# Reading the interface between a minibinder and an acyl carrier protein

The target, an acyl carrier protein from an unclassified Sphingomonas: MIARQWLEESTVSILGCDPAKVTDSAELERDLGADSLDFLEIFMTAEDHFKIEIADDELTSVKSFGQAVALIESKVAPE

The starting binder, 77 residues long: SNESPEELLEEFLRFARENMSKYEGVEELIERLRRARSPEEGHALIKEFVERVGMPLPDEIRLYGAFLKYVRRAAAQ

The site combines a hydrophobic patch (target Leu37, Phe39, Leu40, Met44 and Leu59) with polar residues such as Ser36 and Thr60 and several acidic ones. The binder meets it mainly through helix 4.

All structures and binding changes here are computed, not measured. Each trial mutates the reference, the best design so far, and is compared with it.

## The length of helix 4

Trial 1 makes p.Ile61Gln, where the binder's isoleucine nestles among target Ser36, Phe39, Leu59 and Thr60. Predicted affinity turns out lower. The mutant has no reliable placement on the target, plausibly because a polar amide suits this partly hydrophobic pocket poorly.

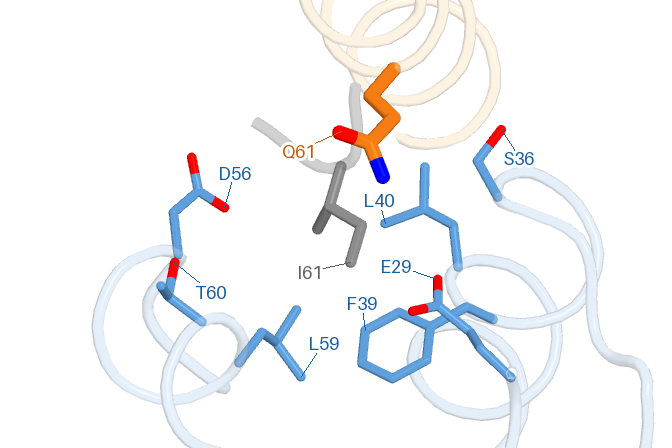
p.Ile61Gln, with the old side chain gray, the new one orange, and target residues including Ser36, Phe39, Leu59 and Thr60 blue. In every panel, a dashed line is a polar contact in that particular model; the description keeps to bonds found in a majority of the models.

Trial 2 combines p.Leu57Val + p.Pro58His. The leucine rests against target Glu29 and Ser36, the proline against target Thr60. This binder is predicted to hold the target more loosely. Its position is uncertain; valine may be too short, but either mutation could be responsible.

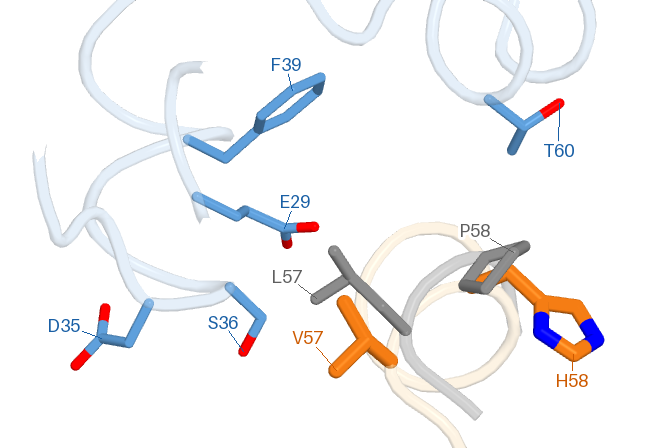
p.Leu57Val + p.Pro58His near target Glu29, Ser36 and Thr60.

Trial 3, p.Ala66Ser, alters an alanine that only grazes target Asp56. The mutant should bind less avidly than the reference. No dependable complex emerges, and so faint an original contact does not explain why.

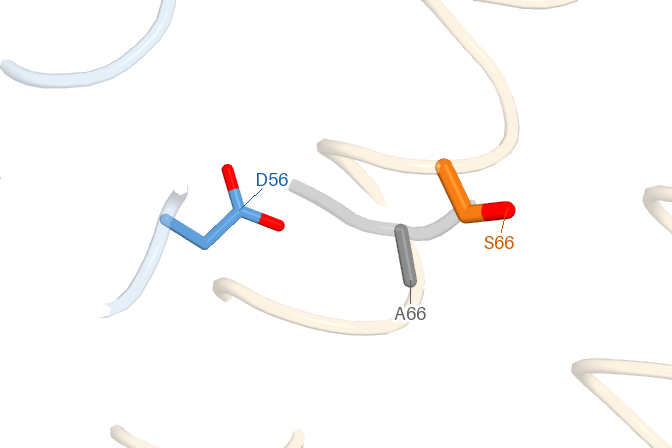
p.Ala66Ser beside target Asp56.

For trial 4, consider p.Leu68Gln, at a leucine lying across target Leu40 and Met44. Modelled affinity is lowered. The binder finds no settled position, probably because these greasy partners offer little to a polar side chain.

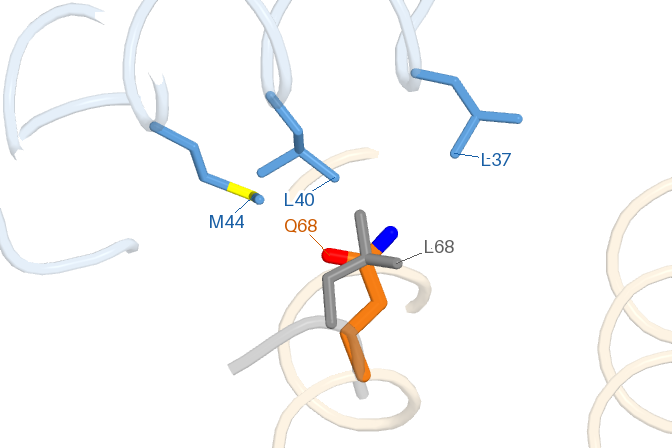
p.Leu68Gln with target Leu37, Leu40 and Met44.

Trial 5 makes p.Arg72Lys. The arginine leans on target Met44 and forms salt bridges with Glu47 and Asp48. The expected consequence is roughly preserved binding. Lysine keeps only the Asp48 bridge, suggesting that a positive charge here is enough. The reference keeps arginine.

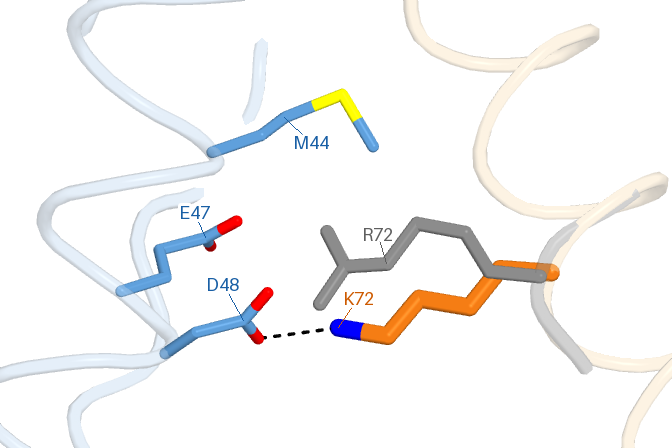
p.Arg72Lys with target Met44, Glu47 and Asp48.

## Around target Ser36 and Thr60

Trial 6, p.Ile61Met, again replaces the isoleucine held by target Ser36, Phe39, Leu59 and Thr60. The predicted outcome for engagement is a loss. The complex is poorly defined. Methionine is hydrophobic but unbranched and flexible, so shape seems to matter as well as polarity.

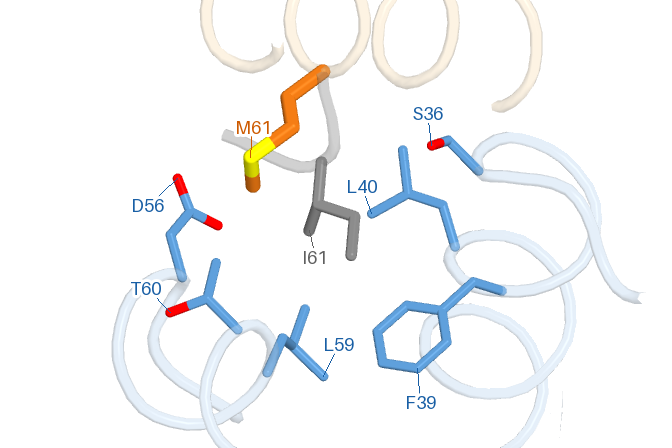
p.Ile61Met among target Ser36, Phe39, Leu59 and Thr60.

In trial 7, p.Glu60Arg replaces a glutamate that lies against target Ser36 and hydrogen-bonds to it. Computed affinity comes out lower, with no trustworthy binding arrangement. Arginine probably cannot stand in for a carboxylate that accepts a hydrogen bond, even on an acidic target.

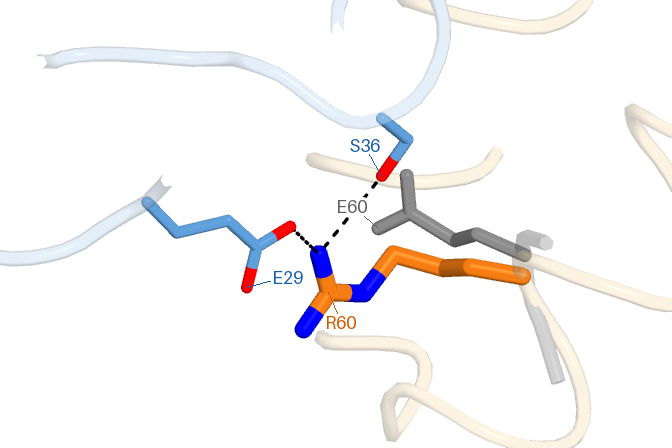
p.Glu60Arg near target Glu29 and Ser36.

Trial 8 is p.Pro58Asp, at the proline touching target Thr60. This binder is predicted to hold the target more tightly. Aspartate keeps that contact and adds a salt bridge to target Lys63, a likely source of the gain. The mutant becomes the reference.

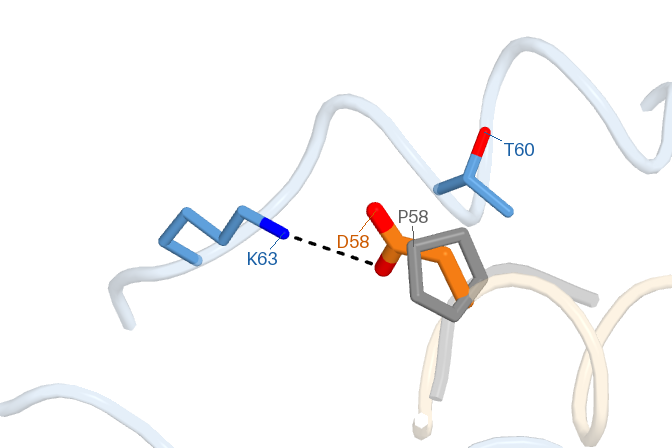
p.Pro58Asp with target Thr60 and Lys63.

Trial 9, p.Ile61Val, takes one carbon from the side chain contacting target Ser36, Phe39, Leu59 and Thr60. The mutant should bind far less avidly than the reference. It cannot be placed with confidence. Valine keeps the branching but presumably leaves the pocket underfilled.

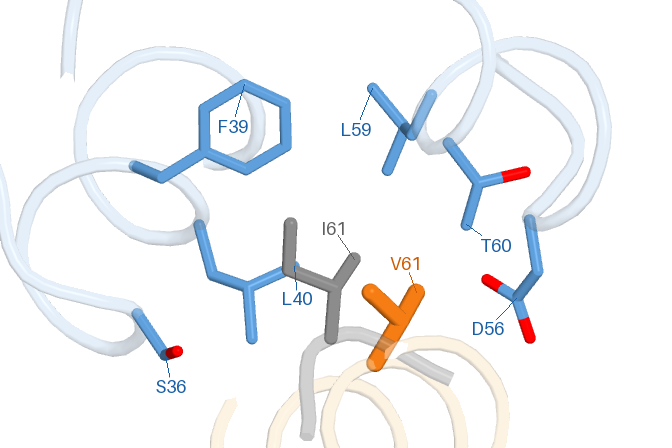
p.Ile61Val among target Ser36, Phe39, Leu59 and Thr60.

For trial 10, consider p.Leu57Phe, at the leucine beside target Glu29 and Ser36. Modelled affinity is greatly raised. The ring retains both partners and also reaches target Asp35 and Phe39. Binder Ile61 gains target Leu40, while binder Arg62 slips from Thr60. The broad aromatic face probably covers surface that leucine leaves open. This mutation joins the reference.

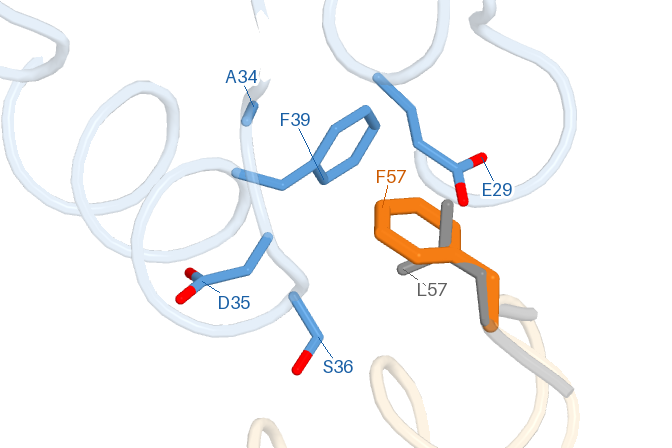
p.Leu57Phe with target Glu29, Asp35, Ser36 and Phe39.

## Helix 4 and its neighbours

Trial 11 pairs p.His43Leu + p.Arg62Leu. The histidine, in helix 3, touches target Leu37; the arginine now just brushes target Thr60. The predicted consequence is strengthened binding. Binder Leu43 makes no lasting target contact, whereas Leu62 sits against target Asp56 and Thr60. Binder Arg72 also gives up target Met44 and gains a bridge to Glu47. Closer packing at 62 may help, but neither mutation is tested alone. Both are carried forward.

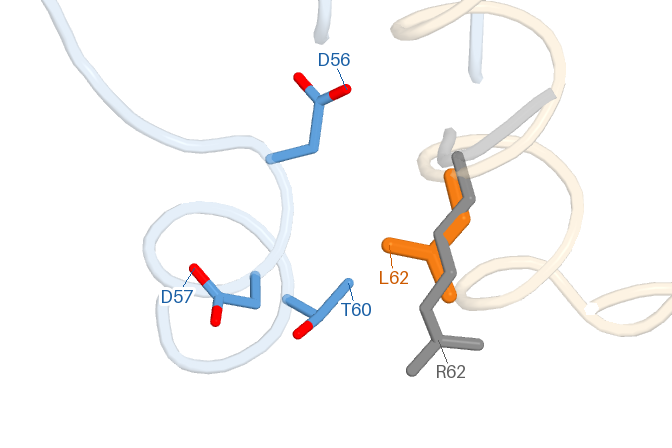
p.Arg62Leu with target Asp56, Asp57 and Thr60.

Trial 12 makes p.Ile61Phe + p.Arg72Thr. The isoleucine contacts target Ser36, Phe39, Leu40, Leu59 and Thr60, and the arginine bridges to target Glu47 and Asp48. The computed outcome for engagement is a large loss, with no convincing complex. The ring may crowd the pocket, and threonine cannot form salt bridges; the two effects are not separable here.

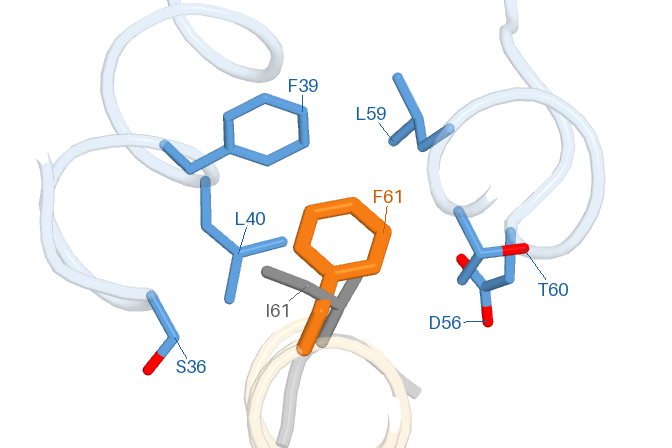
p.Ile61Phe among target Phe39, Leu40, Leu59 and Thr60.

Trial 13, p.Gly54Arg, changes a binder loop residue with no persistent target contact. Predicted affinity is essentially unchanged. Arginine finds no regular partner either, so its charge is probably too distant to matter. The reference keeps glycine.

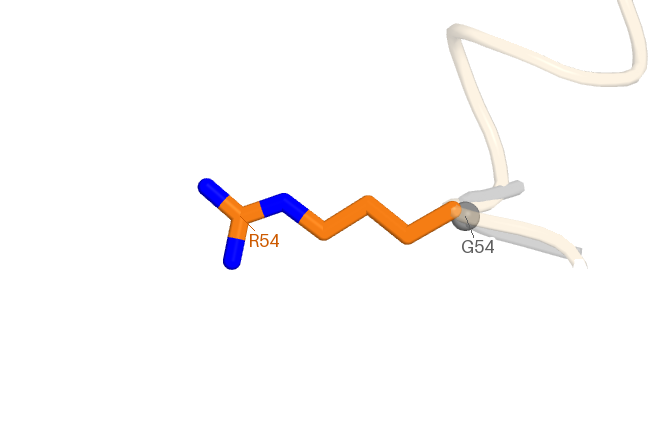
p.Gly54Arg, with no target residue near enough to be drawn.

## Facing target Ser36 and Met44

Trial 14 combines p.Glu60Ile + p.Leu68Lys. The glutamate hydrogen-bonds to target Ser36, and the leucine touches target Met44. This binder is predicted to hold the target much more loosely, and its placement is unresolved. Isoleucine's side chain cannot hydrogen-bond, while lysine brings charge to a hydrophobic patch. Either or both could be costly.

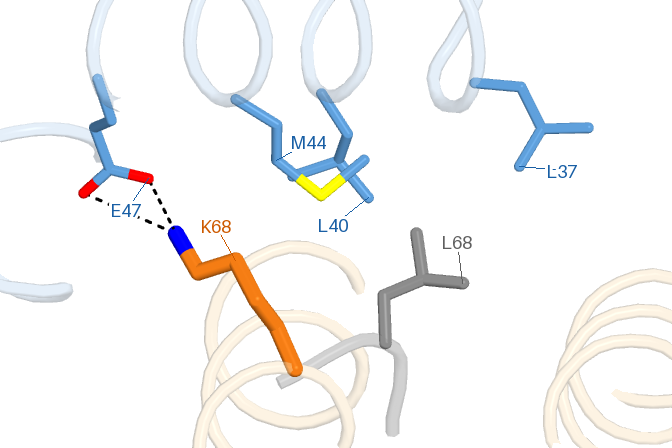
p.Leu68Lys with target Leu37, Leu40, Met44 and Glu47.

Trial 15 is p.Phe57Gly + p.Glu60His. The ring covers target Glu29, Asp35, Ser36 and Phe39, and the glutamate bonds to Ser36. The mutant should bind far less avidly than the reference. Histidine keeps a hydrogen bond to Ser36, but glycine has no stable contact. Binder Asp58, Ile61 and Leu62 lose target Lys63, Ser36 and Thr60 respectively, while binder Leu43 gains target Leu37 and binder Arg72 gains Met44. Removing the ring may let the helix shift, though histidine could contribute.

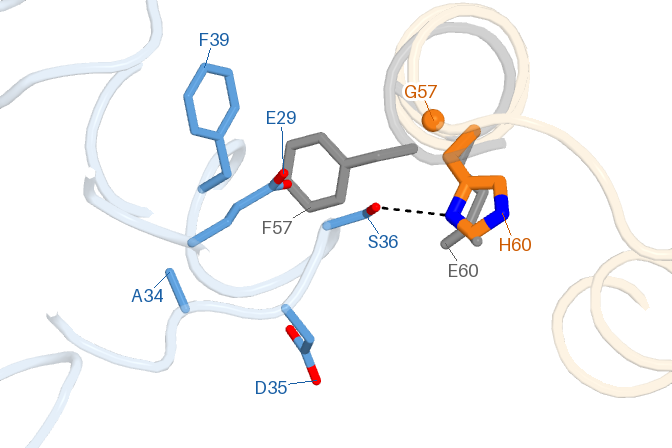
p.Phe57Gly + p.Glu60His with target Glu29, Asp35, Ser36 and Phe39.

For trial 16, consider p.Asp58Ser + p.Leu68Ala. The aspartate touches target Thr60 and bridges to Lys63; the leucine meets target Met44. Modelled affinity is lowered. Serine keeps Thr60 but forfeits the bridge, and alanine still touches Met44, now joined by binder Arg72. Lost charge pairing, reduced hydrophobic bulk or both may account for the drop.

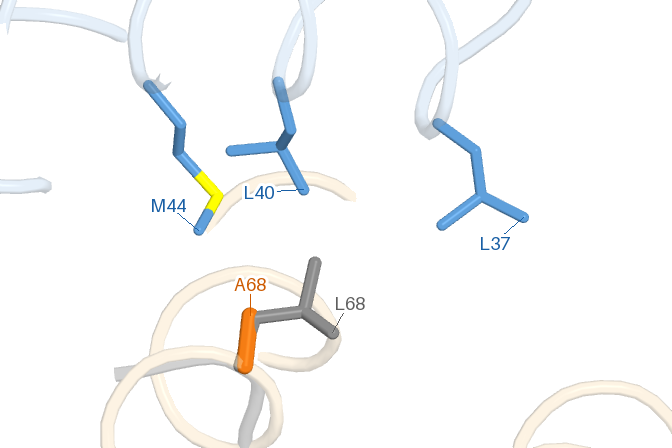
p.Leu68Ala with target Leu37, Leu40 and Met44.

Trial 17, p.Phe57Leu, restores the starting residue in place of the ring spanning target Glu29, Asp35, Ser36 and Phe39. The expected consequence is greatly weakened binding. Leucine reaches only Glu29 and Ser36, and binder Ile61 loses target Leu40. This mirrors trial 10 and supports the idea that the ring both adds contact and helps seat Ile61.

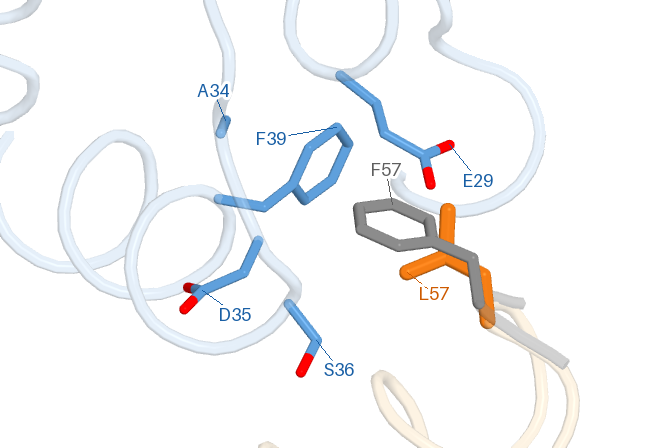
p.Phe57Leu with target Glu29, Asp35, Ser36 and Phe39.

Trial 18 makes p.Lys47Trp + p.Glu60Asn. The binder's lysine, in helix 3, has no consistent target partner, while the glutamate touches and hydrogen-bonds to target Ser36. The predicted outcome for engagement is a large loss. Tryptophan also stays off the target and asparagine keeps both interactions with Ser36, so the contacts leave this result unexplained.

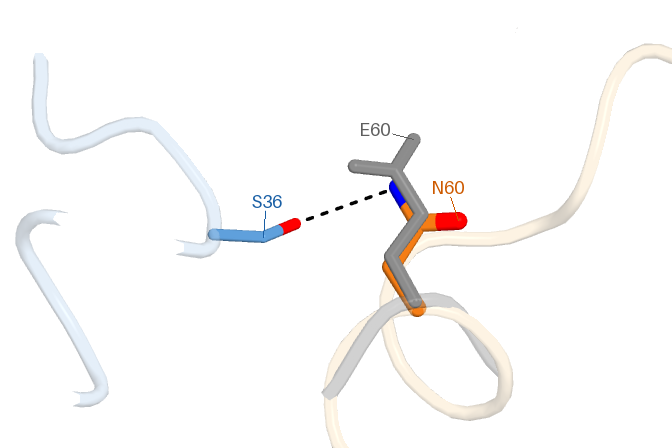
p.Glu60Asn beside target Ser36.

## The whole interface

The best design overall comes from trial 11 and carries p.His43Leu + p.Leu57Phe + p.Pro58Asp + p.Arg62Leu. It is predicted to bind far better than the starting binder, with a confidently modelled interface.

Its sequence: SNESPEELLEEFLRFARENMSKYEGVEELIERLRRARSPEEGLALIKEFVERVGMPFDDEILLYGAFLKYVRRAAAQ

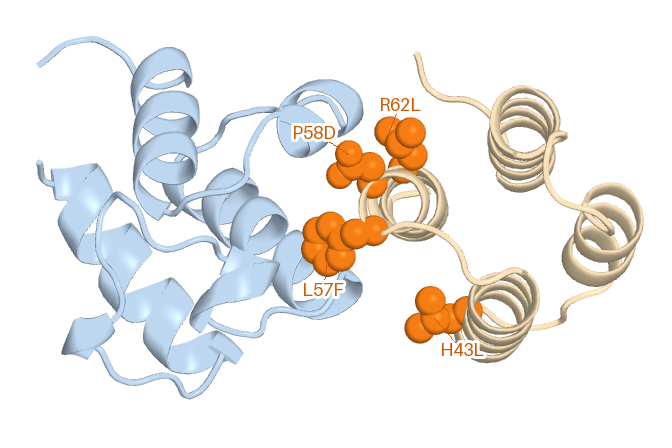
The final complex, with the target pale blue, the binder pale orange and side chains that differ from the start as orange spheres.

The predictions favor a helix anchored by binder Phe57, spread over target Glu29, Asp35, Ser36 and Phe39, and binder Ile61, fitted into the neighbouring pocket. Around these they favor aspartate at 58 to pair with target Lys63, glutamate at 60 to hydrogen-bond with Ser36, and leucine at 68 against Met44. Binder position 72 accepts arginine or lysine opposite the acidic Glu47 and Asp48. Leucine at 62 belongs to the best design, though its benefit is inseparable from that of Leu43. Binder Tyr64, against target Ser36 and Leu37, is untested.

The predictions argue against a smaller side chain at binder position 57, a shorter, unbranched or polar one at 61, a polar one at 68, and serine at 66, where alanine's backbone hydrogen-bonds to target Asp56 in the final model. They also discourage adding positive charge merely because the target is acidic: arginine brings no predicted gain at 54 and a predicted loss at 60.